Student: The binder covers a patch of strands and adjoining loops on elongation factor P from a Candidatus Saccharibacteria bacterium.

Target sequence: MYNPTDLRKDTLIDLDGKPYKVIEYAQKQMGRGGSIVNTKLKNMINGSVVDKTFRNDARISPADISRQKVQYLYSSGDTLSLMDTESYETIDLPLSTDENIPKYILEGGEIDALMFDDKIIGFEWPKNVFLKVTQAPGGDKGNSTSSSTKEVELETGIKVQAPQFIKVGDSLKVDTRTGAYLERAK

Starting binder, our first lead: GDAELLRALIRSKRLRQAVKSAFRRQGDRQMATIVRIMDKMDDEQREKVIRSLSPEQLRKLLEAIAAQ

In silico complex, binder last:
């Protein structure tokens, strides 16, 4: 059981038998009434966002979430295709389950799926991934104004702003939450 | 028969590469990815993947092997 002050971003809680993820929270000290915690919660089943306020005496149940390692196979149109790494069965999901999978995970790459009632409801993302540069401009364009960064394309097809010294073949560390370049790998 | 074709796929990296390439040319990226990830597996794991294929996936795999 959680107290409201135990909630953090990405905490998974059970409300009325449904899994919700905390996407925002703020504690507010009240006068004689004690404190409250205002939250924005994402329903992990349908994706809707709701506001919920918890008083300091509330008891909050953790969601009964398990994790299952899957391999990303392919995406096309509205379909995300995965393989369970234990059973080797193919699992097809709506791409809307997580549109970021094909942006940051290579075909054949692994990720943990979040399981609720034996269904995949989402994924547990690593903080960052490494992706190789497939296209990059050759440096400064030779005008009187220069940029400290340039746009490069990575092997999954996404584009990021990266330092001018980045070249094709480099492996870049990319933040999976923001899509931002973090550093060049060796 | 079919069992011989599947054993050949399990044991031969060269055959897996040919089959993967054939699926890519056909635009079947799901099957191409499945065959590619088998390279990181041992023979027992490859057999488990094959046993877990749907009938349609298995038919596609056998046809691709036979075409080699």
């Amino acid at each position: 059981m959680y107290n409201p002050t135990d909630l953090r971003k990405d905490t998974l809680i059970d409300l009325d038998g449904k899994p919700y993820k905390v996407i925002e929270y703020a504690q507010k000290q009240m006068g004689r009434g004690g404190s409250i915690v205002n939250t924005k919660l994402k329903n992990m089943i349908n994706g809707s966002v709701v506001d919920k306020t918890f008083r300091n005496d509330a008891r909050i149940s953790p969601a009964d979430i398990s994790r299952q390692k899957v391999q990303y196979l392919y995406s096309s149109g509205d379909t995300l295709s995965l393989m369970d790494t234990e059973s080797y069965e193919t699992i097809d999901l709506p791409l809307s389950t997580d549109e970021n999978i094909p942006k940051y995970i290579l075909e054949g790459g692994e990720i943990d799926a979040l399981m609720f009632d034996d269904k995949i409801i989402g994924f547990e993302w690593p903080k960052n991934v490494f992706l190789k540069v497939t296209q990059a401009p050759g440096g400064d364009k030779g005008n009187s104004t220069s940029s400290s960064t340039k746009e490069v394309e990575l092997e999954t097809g996404i584009k990021v702003q990266a330092p001018q010294f980045i070249k094709v073949g480099d492996s870049l560390k990319v933040d999976t939450r923001t899509g931002a370049y973090l550093e060049r790998a060796k | 028969g079919d069992a011989e074709l599947l054993r050949a796929l399990i044991r031969s990296k060269r055959l897996r590469q040919a089959v993967k390439s054939a699926f890519r040319r056909q635009g079947d990226r799901q099957m191409a990815t499945i065959v590619r990830i088998m390279d990181k597996m041992d023979d027992e794991q490859r057999e488990k993947v094959i046993r877990s294929l749907s009938p349609e996936q298995l038919r596609k795999l056998l046809e691709a092997i036979a075409a080699q």

How do they meet?

Tutor: The binder's third helix lies across target L73, Y74, M83 and E107, and its fourth rests against target Y88. All structures and outcomes here are predictions, with no measurements behind them.

Student: In the binder, R29 touches target Y74 and forms a salt bridge with target E107. M41 touches target Y88, which Q45 only grazes. What is R29V/M41G/Q45R predicted to do to binding?

Tutor: It weakens it sharply, leaving no reliable placement. Losing the charge pair and methionine's bulk could both contribute.

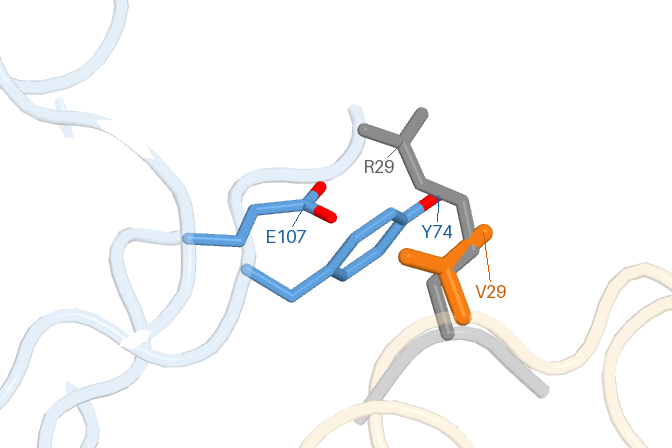
R29V beside target Y74 and E107, with old side chains gray, new ones orange and target residues blue. Only one of the repeated predictions is pictured each time, with dashes for its possible hydrogen bonds; the text follows the consensus of the predictions, so the two can differ.

Student: K48 and S52, like Q45, border target Y88. S52 hydrogen-bonds to the target's S87 backbone, and Q57 to its T90. Does Q45E/K48R/S52M/Q57Y retain, exceed or fall short of the current lead's predicted binding?

Tutor: It falls short. M52 touches target Y88 and E89, Y57 touches target T90, and Q30 gains packing. That may not repay the lost hydrogen bonds.

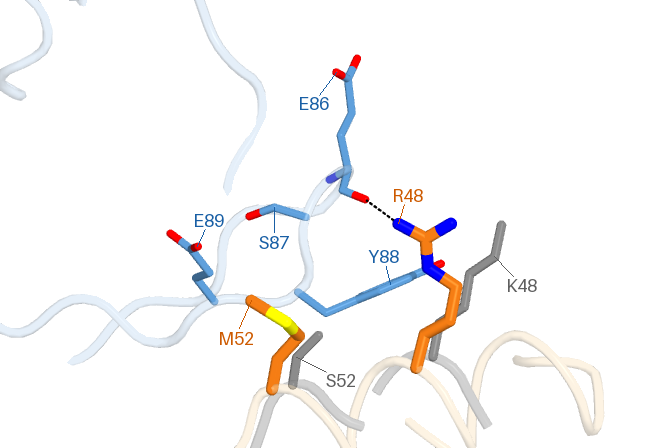
S52M and K48R near target S87, Y88 and E89.

Student: R36 forms a salt bridge and a backbone hydrogen bond with target E107, while I37 touches target Q71, M83 and G108. Would the prediction label R36H/I37G/Q45G/K48L beneficial, detrimental or neutral?

Tutor: Strongly detrimental, with no dependable docking. Glycine removes I37's hydrophobic bulk and tends to loosen helices, a plausible cause among several.

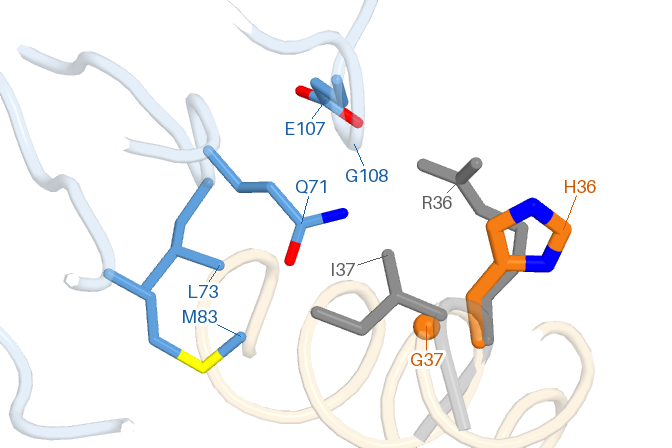
I37G and R36H overlaid on the earlier pose, near target Q71, M83 and E107.

Student: T33 hydrogen-bonds to the target's L73 backbone and touches its L73 and E107. What should T33W/M41V/Q57T do, also changing the contacts with target Y88 and T90?

Tutor: Predicted binding drops steeply, and the arrangement becomes uncertain. Tryptophan lacks threonine's hydroxyl and may not fit, though it isn't isolated here.

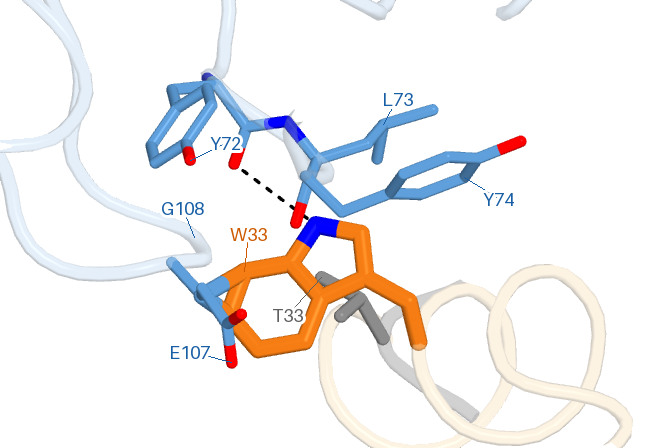
T33W near target L73, Y74 and E107.

Student: Q45 merely brushes target Y88. How does Q45W alone compare with the current lead?

Tutor: It falls far short in predicted binding, with no clear placement. So slight a contact doesn't explain that; perhaps the large ring disturbs nearby packing.

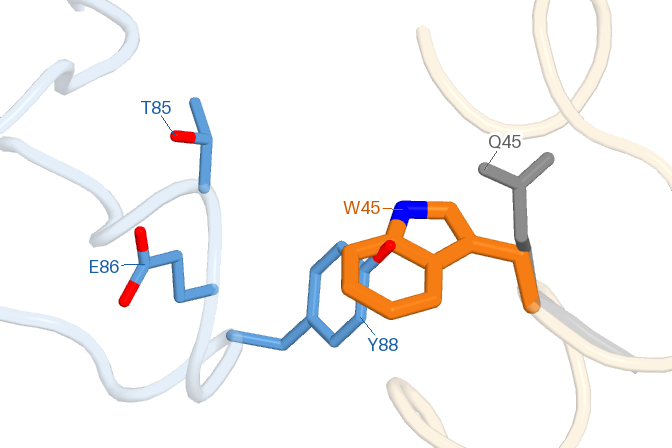
Q45W overlaid on the earlier pose, near target E86 and Y88.

Student: R29F/I37P/Q45Y changes the residues facing target E107, M83 and Y88, respectively. Which label fits?

Tutor: Strongly detrimental, by prediction, and no convincing complex forms. Proline probably disrupts the third helix, and phenylalanine cannot form a salt bridge.

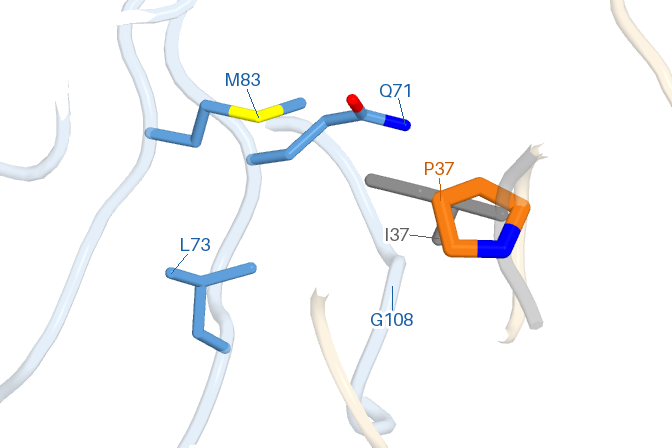
I37P overlaid on the earlier pose, near target Q71, L73 and M83.

Student: I34 rests against target L73, and both R29 and R36 pair with target E107. What does R29E/I34A/R36T do?

Tutor: It greatly weakens predicted binding, leaving the docking unresolved. E29 may repel target E107, while alanine offers target L73 less hydrophobic surface.

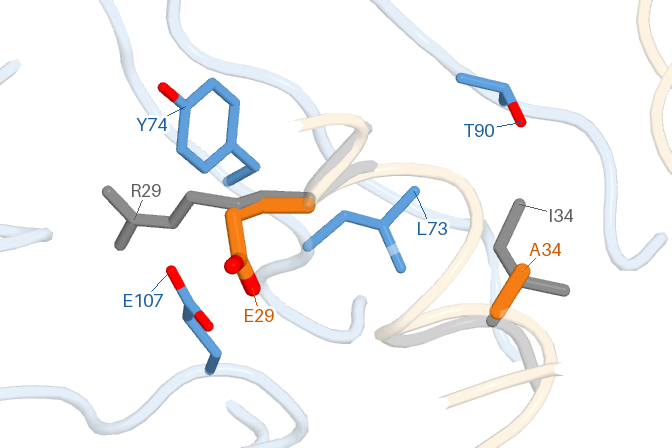
R29E and I34A overlaid on the earlier pose, near target L73 and E107.

Student: Does R29N/Q45E/Q57R, at the contacts with target E107, Y88 and T90, keep pace with the current lead?

Tutor: Its predicted binding falls short, and its placement is unreliable. Short, neutral asparagine probably cannot replace arginine's charge pairing, though the other mutations may matter.

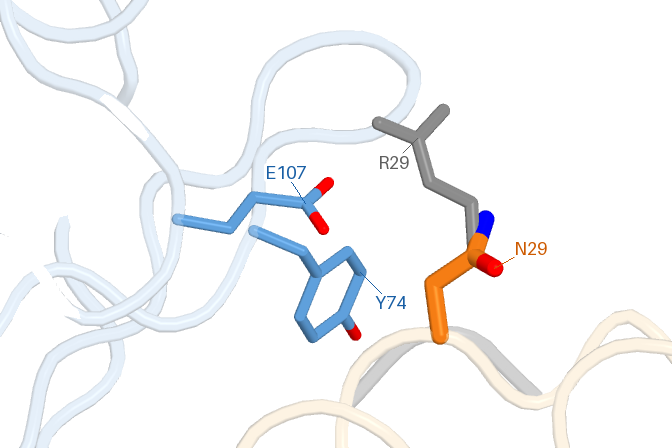
R29N near target Y74 and E107.

Student: R36M alone replaces an arginine that pairs with target E107 and hydrogen-bonds to its backbone. Beneficial, detrimental or neutral?

Tutor: Beneficial in the prediction, so this candidate becomes the current lead. M36 only skims target E107 and G108, with both polar links gone. The contacts don't explain the gain, but that salt bridge appears dispensable.

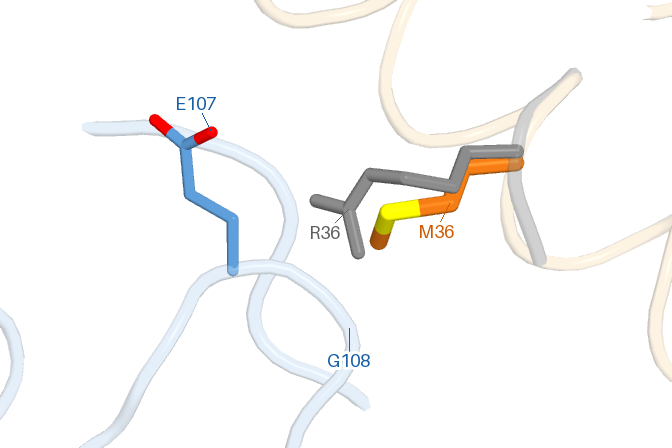
R36M near target E107 and G108.

Student: T33 and S52 hydrogen-bond to the target backbone, while K48 and V49 touch target Y88. What does T33S/K48R/V49M/S52A do?

Tutor: Predicted binding weakens greatly, with no trustworthy arrangement. Serine keeps the hydroxyl but loses threonine's methyl, and methionine may crowd target Y88. Either could contribute.

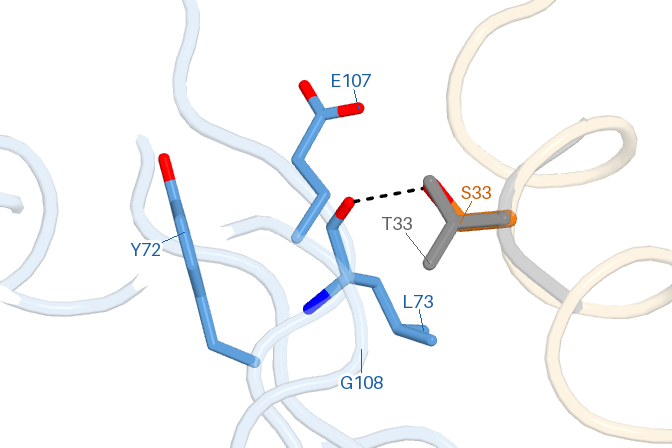
T33S near target L73 and E107.

Student: A18, E47 and L53 make no lasting target contact, while S52 bonds to the target's S87 backbone. Does A18S/E47A/S52A/L53M retain, exceed or fall short of the current lead?

Tutor: It exceeds it in predicted binding and becomes the current lead. A52 loses the hydrogen bond but still touches target Y88; the others remain out of contact. Alanine may steady the fourth helix, though no single mutation can take the credit.

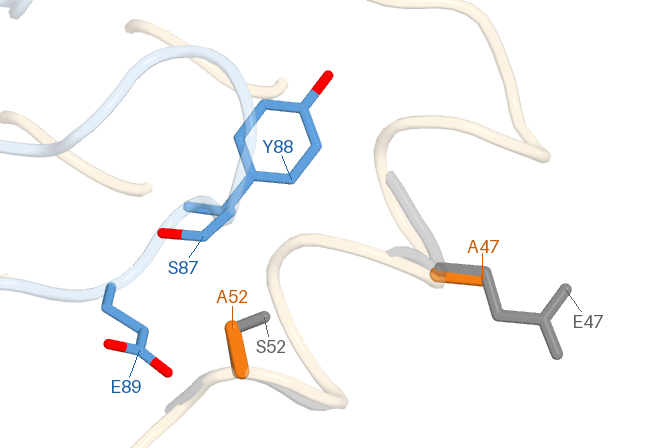
S52A and E47A with target S87, Y88 and E89.

Student: V49 and A52 lie against target Y88, and Q57 bonds to target T90. How would you label V49L/A52L/Q57S?

Tutor: Strongly detrimental to predicted binding. Both leucines still touch target Y88, but S57 loses steady contact. Crowding and the missing hydrogen bond are both plausible causes.

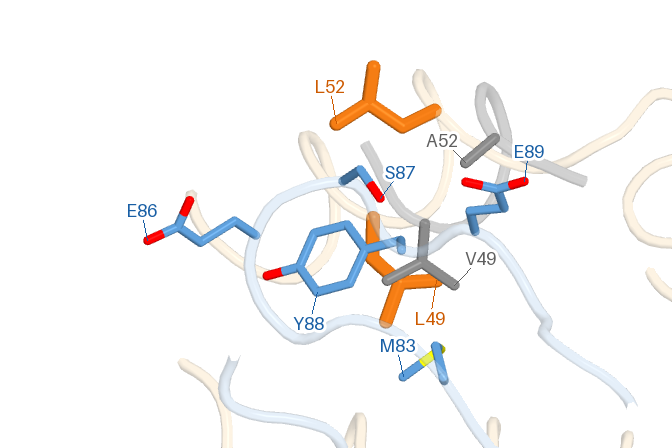
A52L and V49L near target M83, Y88 and E89.

Student: What does A52L do by itself, at that contact with target Y88?

Tutor: It sharply weakens predicted binding. L52 keeps the contact, and Q45 now touches and hydrogen-bonds to target Y88, but Q57 loses its bond to target T90. The extra bulk probably shifts the binder, which also fits the earlier candidate with M52.

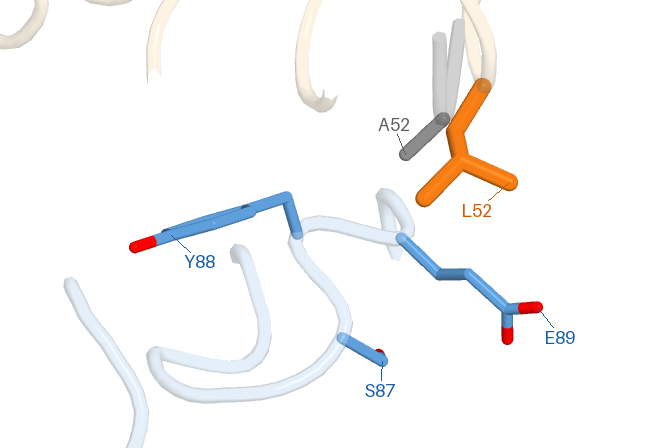
A52L near target S87, Y88 and E89.

Student: R29 pairs with target E107, while K48 and A52 flank target Y88. How does R29A/K48E/A52L compare?

Tutor: Predicted binding falls far short, with no reliable docking. A52L is costly even alone, so the other mutations are hard to judge.

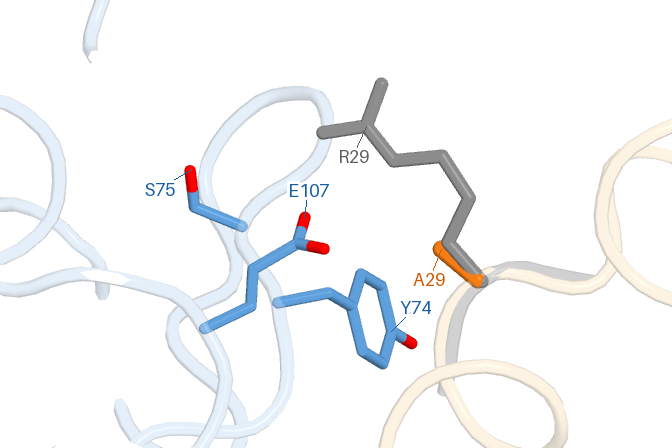
R29A near target Y74 and E107.

Student: R29L/I34L/Q45I/V49D changes residues facing target E107, L73 and Y88. Which label applies?

Tutor: Strongly detrimental, in the prediction, and the placement is uncertain. It removes the salt bridge's positive partner and puts a charge where valine meets an aromatic ring, both likely costs.

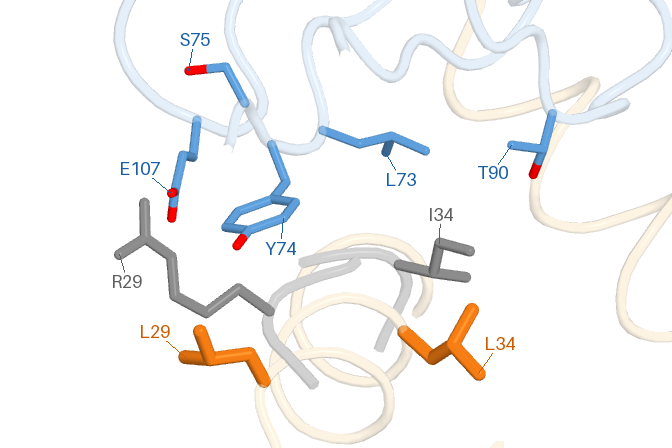
R29L and I34L overlaid on the earlier pose, near target L73, Y74 and E107.

Student: Q30 hydrogen-bonds to target S81, close to where R29 and T33 meet target E107. K48 touches target Y88. What does R29K/Q30H/T33D/K48R do?

Tutor: Predicted binding drops heavily, with no convincing complex. Lysine preserves the positive charge, but D33 may be repelled by target E107.

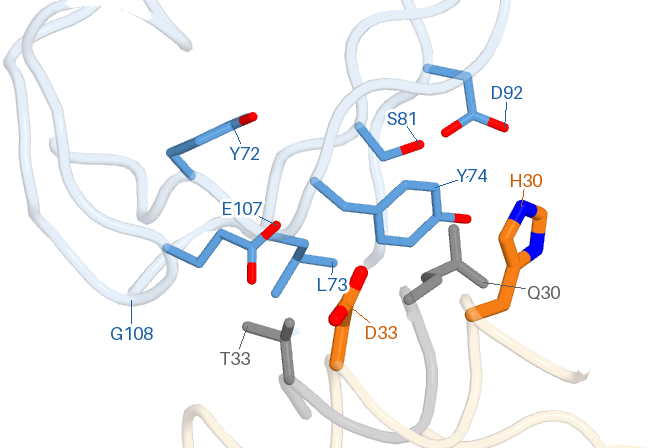
T33D and Q30H near target L73, S81 and E107.

Student: R7 and K20 have no steady target contact, and M41 touches target Y88 from a loop. Where does R7E/K20M/M41Y stand against the current lead?

Tutor: It exceeds it in predicted binding and takes over. Y41 touches target M83 and Y88 and hydrogen-bonds to target Q71, while E7 and M20 stay out of contact. Tyrosine's ring and hydroxyl plausibly suit this partly hydrophobic, partly polar spot, although the mutation isn't isolated.

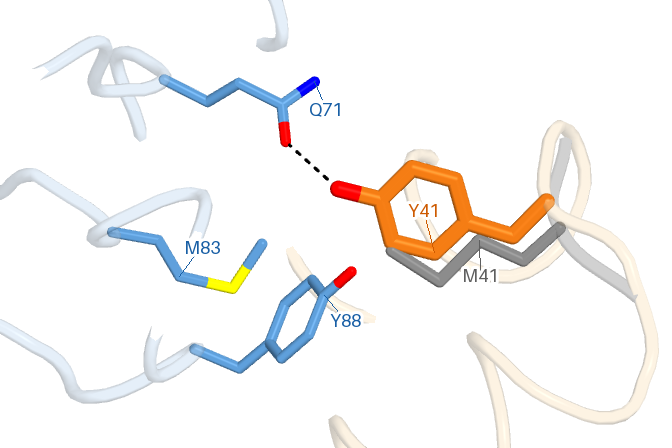
M41Y near target Q71, M83 and Y88.

Student: Which candidate is best overall?

Tutor: That one, carrying R7E/A18S/K20M/R36M/M41Y/E47A/S52A/L53M. Its modelled interface is confident, and its predicted binding is far better than the starting design's.

Final sequence: GDAELLEALIRSKRLRQSVMSAFRRQGDRQMATIVMIMDKYDDEQRAKVIRAMSPEQLRKLLEAIAAQ

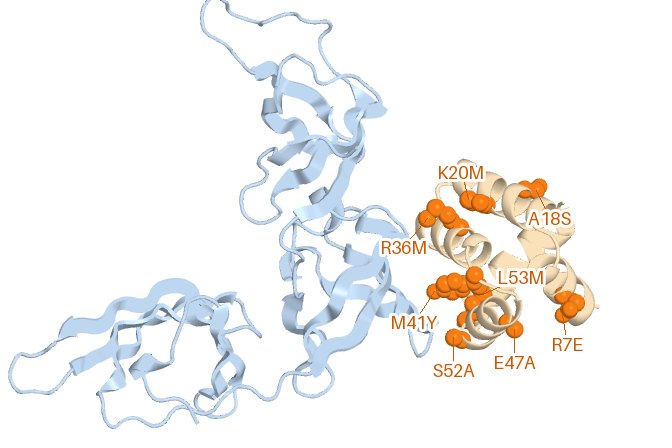
The final complex, with the target pale blue, the binder pale orange and side chains that differ from the start as orange spheres.

Student: So what does this target want from a binder?

Tutor: On the third helix, the predictions favor R29 pairing with target E107, Q30 bonding to target S81, and compact T33 bonding to the target's L73 backbone. Hydrophobic I34 and I37 cover target L73 and M83. Around target Y88, they favor aromatic Y41, which also bonds to target Q71, along with K48, V49 and a small residue at 52. Polar Q57 reaches target T90.

Most of these preferences are inferred from contacts and combined mutations. The clearest are for methionine over arginine at binder position 36, and against tryptophan at 45 and leucine at 52. More tentatively, the predictions favor keeping acids away from target E107, and glycine and proline out of the contacting helices.